# Interface mutations in a nanobody modelled against ribosomal protein uL22

The nanobody covers a mixed surface on uL22, a protein of the bacterial large ribosomal subunit. Two helices present hydrophobic side chains among charged ones, and neighbouring loops and a strand add polar and basic groups.

Target sequence: MEFTAKQNNIRVSPQKLRLLVDLVRGKNVQKAIDEMHFSTKKLSKTVEKLLKSAVNNASQSRGVNLDNLYVKRAFVGKGPTMKRFMTRARGGASNILKRSSHITVILDEKQ

Starting nanobody: QVQLQESGGGLVQAGGSLRLSCAASGSDIRVDLWGWYRQAPGKLRELVAAIDDDGGAGYADSVKGRFTISRDNAKNTVYLQMNSLKAEDTAVYYCNAIAEVRGEDHEYWGQGTQVTVSS

Predicted structure:
């Protein structure tokens, strides 16, 4: 039985988020959560929270052994891109693109 | 233009070691995240190791304890020290860099270097 969690509109570029997703794919989910502390950046915390959400979804089902859950699939989609103005002291105003992402994780129980 | 140049691949006996290097060249580049991926024939490309700009490193389970990723920011270079090599480590290894250029993230890939582990 698969357990899914999704997050839309994460303020992280798809490139960065995809690398972290690649790191956790196939791992035991608790191990993946423990390993999300390898970076102090907000990036790792976002993936950690999503994995915990998927585990919580699984905990709602009877007979699921949470210790046997692994990350079966994980993928990143491109989200909306926003323009932001930043006023600079000596450079005037400039436009900065703020990219966002959608992320999906799917857990399954190892047999 | 940013270019990644991999080196250090080759043929090695099982139990042996290799050190891969990947250097980034180009104007005004600072790599936020380095990754090493590998792809064996007939298999999907997989992430092997990653290192962030603070030196935090993560590894695939299949290589943890045997491989070490490191970076030298002054040289804009990432390394992969591969110890206790096994036949299943045979693959083309690709370096991957995610860098902010003029306020935007860009992803760069090397051409790949072959690692062959003989039994």

Numbering is sequential along each chain, not an antibody scheme. In the starting model, binder Asp32 and Asp105 form salt bridges with target Lys16, while binder Ile98 lies against target Gln15, Lys16 and Leu19. Framework Tyr37 hydrogen-bonds to target Asp22, and CDR2 meets the target loop from Ser39 to Lys41.

All structures and effects on binding described here come from computation, and none is measured. Each variant is built on and compared with the template, the best design so far. Mutations are always in the binder.

## 1. G35P/D53F

G35P/D53F is predicted to be very harmful, and no reliable complex is obtained. In the template, Gly35 of CDR1 grazes target Leu19, and Asp53 of CDR2 forms a salt bridge with target Lys41. Phenylalanine cannot keep that bridge, and proline may distort the backbone. Either could be responsible.

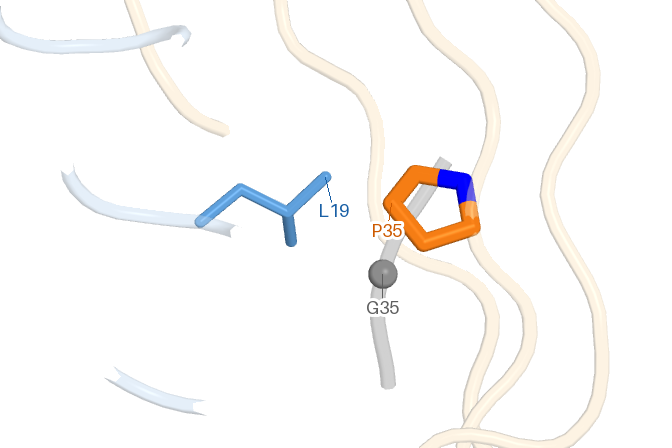
G35P near target Leu19, with old side chains gray, new ones orange and target residues blue. These views use one predicted model apiece and draw its polar contacts as dashes; the description keeps to bonds found in a majority of the models.

## 2. D54E/E104D

D54E/E104D ranks higher and becomes the template. In CDR2, Glu54 keeps the hydrogen bond to target Thr40. In CDR3, the shorter Asp104 retains the salt bridge to target Arg99 and now also rests against that residue and Leu97. This closer fit may explain the gain, although neither mutation is tested alone.

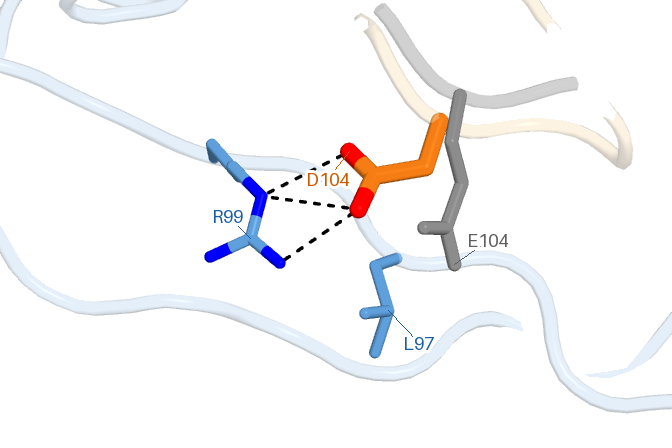
E104D with target Leu97 and Arg99.

## 3. D53P/G58R

The predicted effect of D53P/G58R is strongly negative, with no dependable binding pose. Proline removes the charge that pairs with target Lys41. Arginine puts a long, charged side chain where CDR2 Gly58 only brushes target Leu23 and Phe38, a poor chemical match for these hydrophobic neighbours.

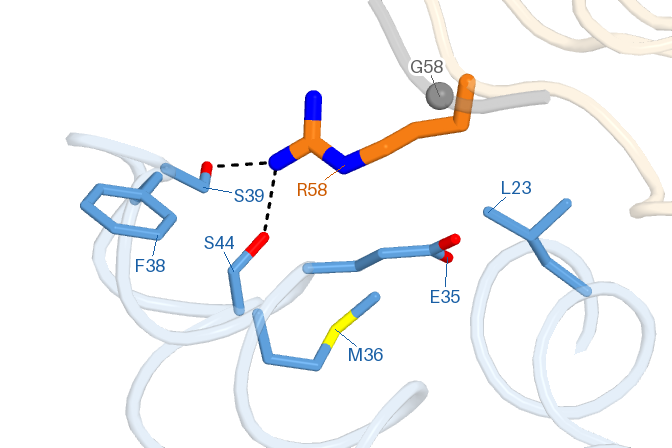
G58R with target Leu23, Glu35, Met36, Phe38, Ser39 and Ser44.

## 4. G56A/D105N

G56A/D105N ranks far lower, and its position on the target is uncertain. Gly56 of CDR2 has only slight contact with target Phe38, whereas Asp105 of CDR3 hydrogen-bonds to target Ser13 and pairs with Lys16. Asparagine keeps the shape but not the charge, making the lost salt bridge a plausible cause.

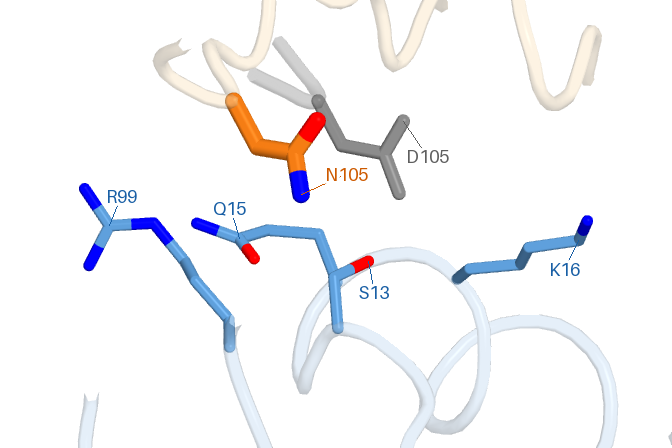
D105N with target Ser13, Gln15, Lys16 and Arg99.

## 5. G35Y/D105N

G35Y/D105N is also predicted to be very harmful and yields no trustworthy complex. The acid facing target Lys16 is again neutralised, while a large ring replaces glycine beside target Leu19. The repeat casts suspicion on Asn105, but crowding by tyrosine could contribute.

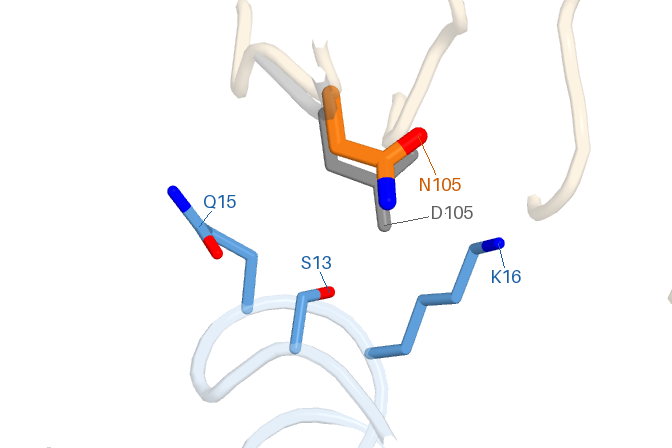
D105N, overlaid on the template pose, with target Ser13, Gln15 and Lys16.

## 6. G35W/N96Q

For G35W/N96Q the predicted effect is strongly negative, and the nanobody cannot be placed reliably. Gly35 and CDR3 Asn96 both lightly touch target Leu19, and both replacements are larger. The sparse original contacts may therefore reflect a close approach with little spare room.

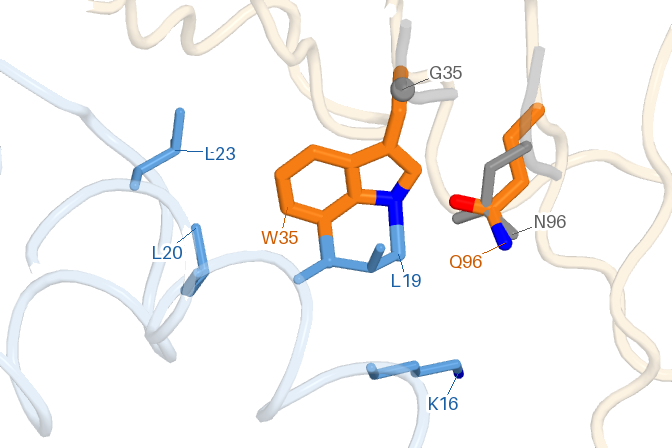
G35W/N96Q with target Lys16, Leu19, Leu20 and Leu23.

## 7. G103S/D105E

G103S/D105E ranks lower. Glu105 preserves the hydrogen bond to target Ser13 and the salt bridge to Lys16, but fits less closely against Ser13. Ser103 loses glycine's faint contact with target Ile96 and Leu97, and binder Asp104 no longer lies snugly against target Arg99. Keeping the charge appears insufficient when the CDR3 fit loosens.

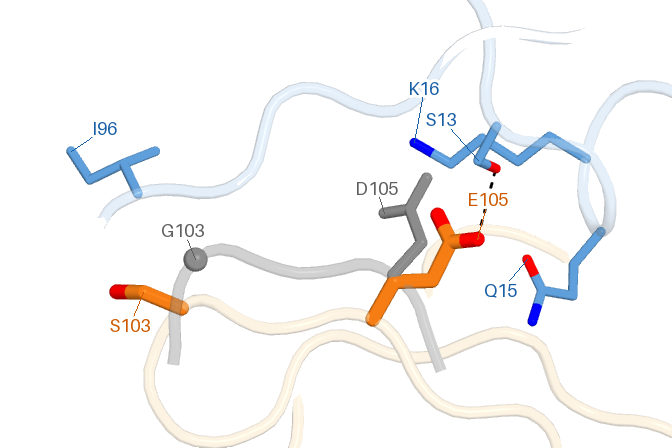
G103S/D105E with target Ser13, Gln15, Lys16 and Ile96.

## 8. D32P/Y59D

D32P/Y59D is predicted to be very harmful. Pro32 in CDR1 still touches target Lys16 but cannot form the salt bridge. In CDR2, Asp59 keeps tyrosine's hydrogen bond to target Lys27, which uses the binder backbone. Binder Ile98 also loses contact with target Leu19, so both charge pairing and hydrophobic burial may suffer.

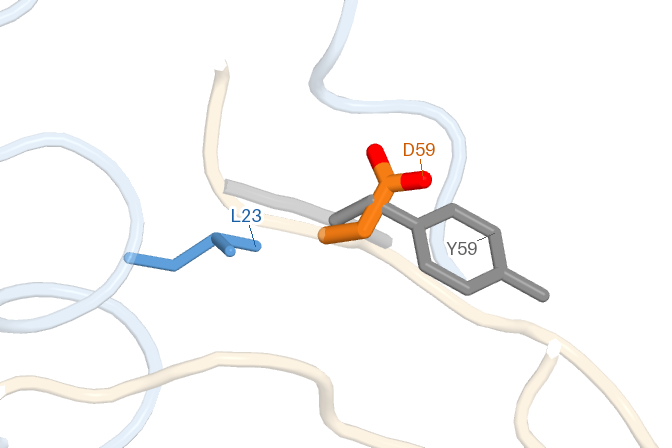
Y59D with target Leu23.

## 9. G56N/A57P

G56N/A57P is predicted to be harmless but no improvement, and the template is retained. Asn56 extends glycine's light contact with target Phe38 to His37 and Ser39, while Pro57 skims Phe38 as alanine does. Binder Asp52 loses its hydrogen bond to target Ser39. This part of CDR2 seems tolerant of some change.

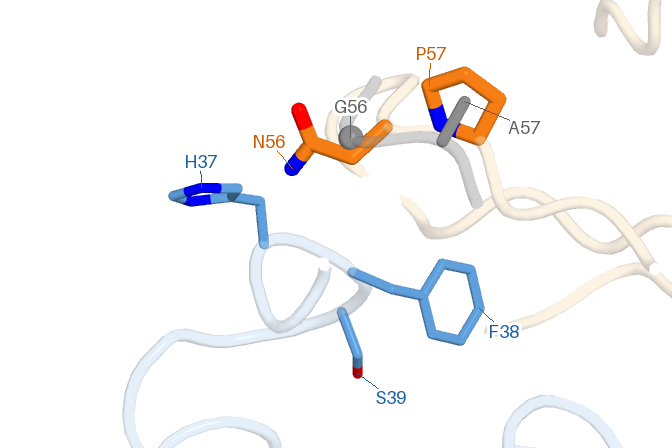
G56N/A57P with target His37, Phe38 and Ser39.

## 10. G58Y/D104E

G58Y/D104E ranks far lower. Tyr58 reaches target Leu20, Leu23 and Met36 and hydrogen-bonds to Ser39, and binder Ala50 gains contact with target Leu19. However, binder Asp52 loses its bond to Ser39, and binder Lys64 approaches the like-charged target Lys27. Restored Glu104 keeps the salt bridge to target Arg99 but fits less tightly. These costs may outweigh the added contacts, though they do not clearly explain so large a drop.

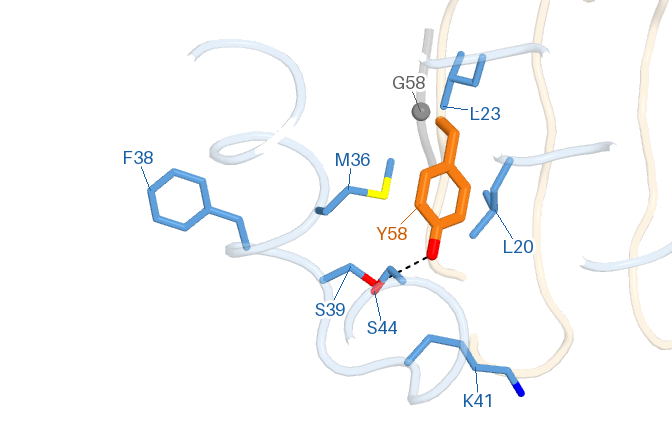
G58Y with target Leu20, Leu23, Met36, Phe38, Ser39, Lys41 and Ser44.

## 11. Y59D/E107T

The predicted effect of Y59D/E107T is strongly negative, leaving no credible pose. Tyr59 bonds to target Lys27 through its backbone, and CDR3 Glu107 only grazes target Gln15, so the contacts explain little. Both variants containing Asp59 fare badly, hinting that the ring supports the binder's own structure.

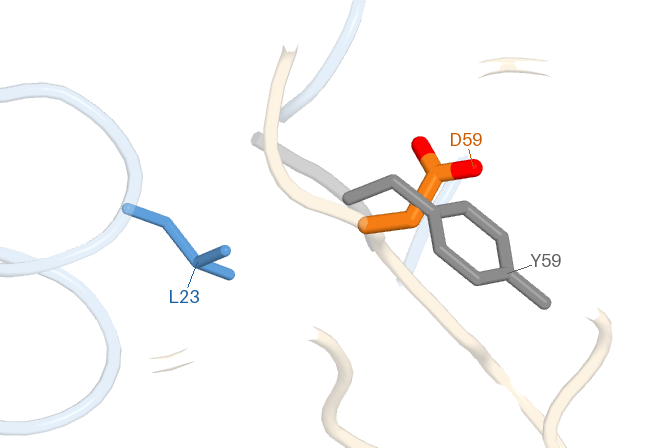
Y59D with target Leu23.

## 12. G56H/N96W

G56H/N96W is predicted to be very harmful, without a reliable complex. Rings replace small residues beside target Phe38 and Leu19, respectively. Because position 56 accepts asparagine in variant 9, crowding of Leu19 by Trp96 is the likelier explanation, although it is not isolated.

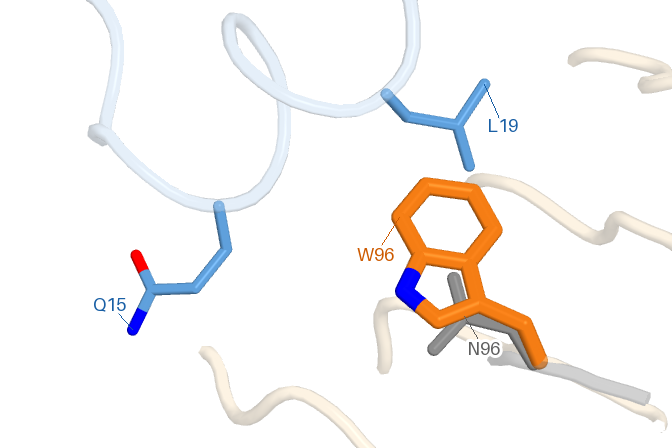
N96W, overlaid on the template pose, with target Gln15 and Leu19.

## 13. D52S/G56K

D52S/G56K is predicted to be helpful and becomes the template. Ser52 trades aspartate's hydrogen bond to target Ser39 for one to the Phe38 backbone, and both Ser52 and Lys56 lie against Phe38. Binder Ala50 now contacts target Leu19 and Phe38, and binder Glu54 adds a bond to the target Thr40 backbone. The smaller serine may let CDR2 settle closer, while lysine's aliphatic stem suits an aromatic neighbour.

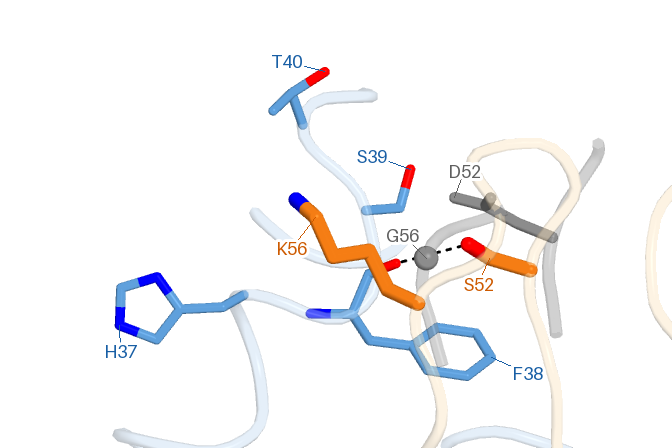
D52S/G56K with target His37, Phe38, Ser39 and Thr40.

## 14. S52F/I98S

S52F/I98S ranks far lower, and no convincing pose emerges. Phenylalanine lacks the hydroxyl for bonding to the target Phe38 backbone and needs much more space. In CDR3, serine removes most of the hydrophobic bulk that Ile98 sets against target Gln15, Lys16 and Leu19. Either loss could unseat the binder.

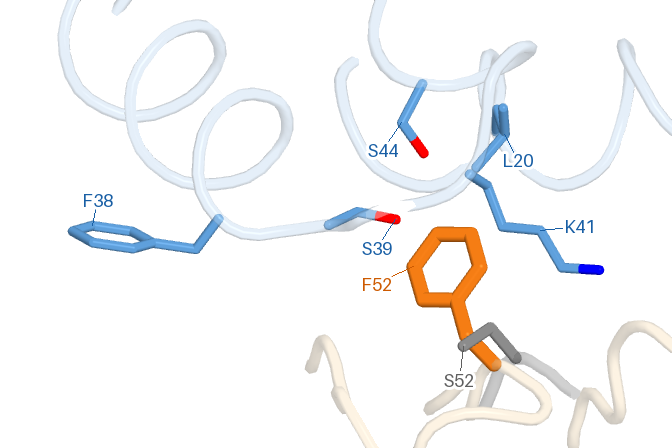
S52F with target Leu20, Phe38, Ser39, Lys41 and Ser44.

## 15. D32Q/L33T

For D32Q/L33T the predicted effect is strongly negative, and the complex is poorly defined. Both CDR1 residues originally contact target Lys16. Glutamine removes the charge for the salt bridge, and threonine offers less nonpolar surface than leucine, so the pair probably undermines the hold on this lysine.

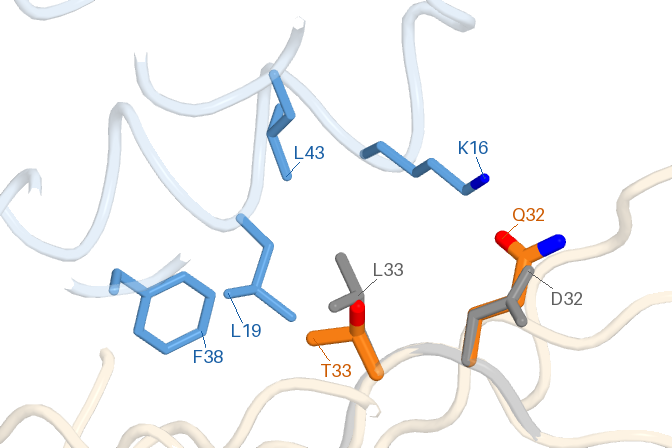
D32Q/L33T, overlaid on the template pose, with target Lys16, Leu19, Phe38 and Leu43.

## 16. E54D/G58F

E54D/G58F is predicted to be very harmful. Phe58 contacts target Leu23 and Met36, but Asp54 loses the hydrogen bonds to target Thr40 and touches Lys41 instead. Binder Ala50 and Ser52 also lose their hold on target Phe38. Since aspartate bonds to Thr40 in the starting design, the ring may be displacing CDR2.

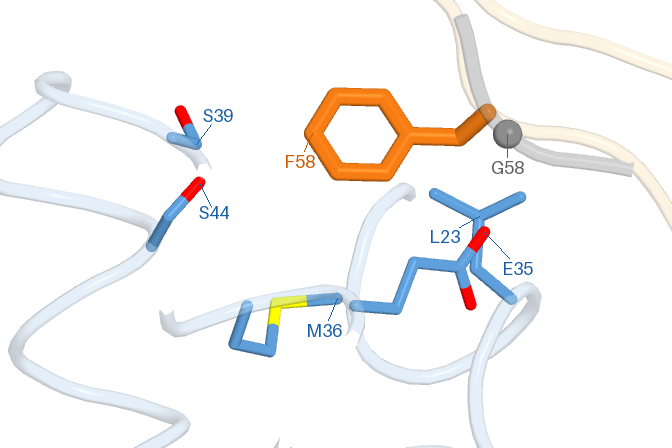
E54D/G58F is represented by G58F, with target Leu23, Glu35, Met36, Ser39 and Ser44.

## The best design

Variant 13, carrying D52S/D54E/G56K/E104D, is the best overall. It ranks far higher than the starting nanobody, and its interface is predicted with confidence.

Final nanobody: QVQLQESGGGLVQAGGSLRLSCAASGSDIRVDLWGWYRQAPGKLRELVAAISDEGKAGYADSVKGRFTISRDNAKNTVYLQMNSLKAEDTAVYYCNAIAEVRGDDHEYWGQGTQVTVSS

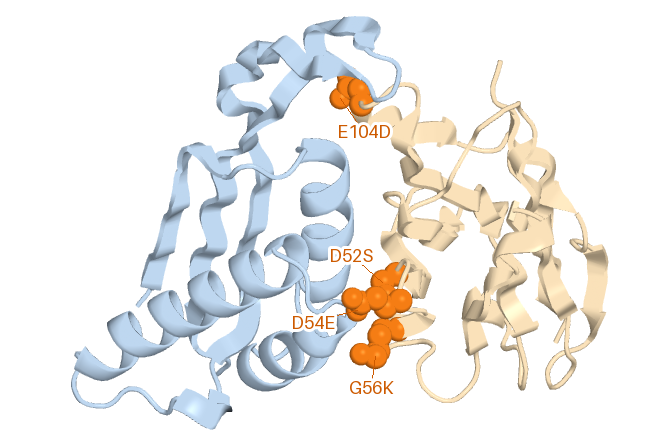
The final complex, with the target pale blue, the binder pale orange and side chains that differ from the start as orange spheres.

## What the predictions favor

Because every variant combines mutations, preferences at single positions remain inferences. The predictions favor acidic binder residues facing the target's basic ones: Asp32 and Asp105 at Lys16, Asp53 at Lys41, and Asp104 at Arg99. Length appears to matter as well as charge, with aspartate preferred at 104 and 105.

Hydrophobic support comes from binder Leu33 at target Lys16 and binder Ile98 at target Lys16 and Leu19. Around target Phe38 and Thr40, the models favor a closely seated CDR2, with small Ala50 and Ser52, hydrogen-bonding Glu54, and Lys56 alongside the ring. Binder Tyr37 and Leu47 cover target Asp22 and Leu23 but are never varied.

The changes to avoid are removing the acids that pair with target Lys16 and Lys41, replacing binder Tyr59 with aspartate, and enlarging binder Gly35, Ser52, Gly58 or Asn96. Extra bulk near target Leu19 and Leu23 consistently accompanies weaker predicted binding, even when it adds contacts.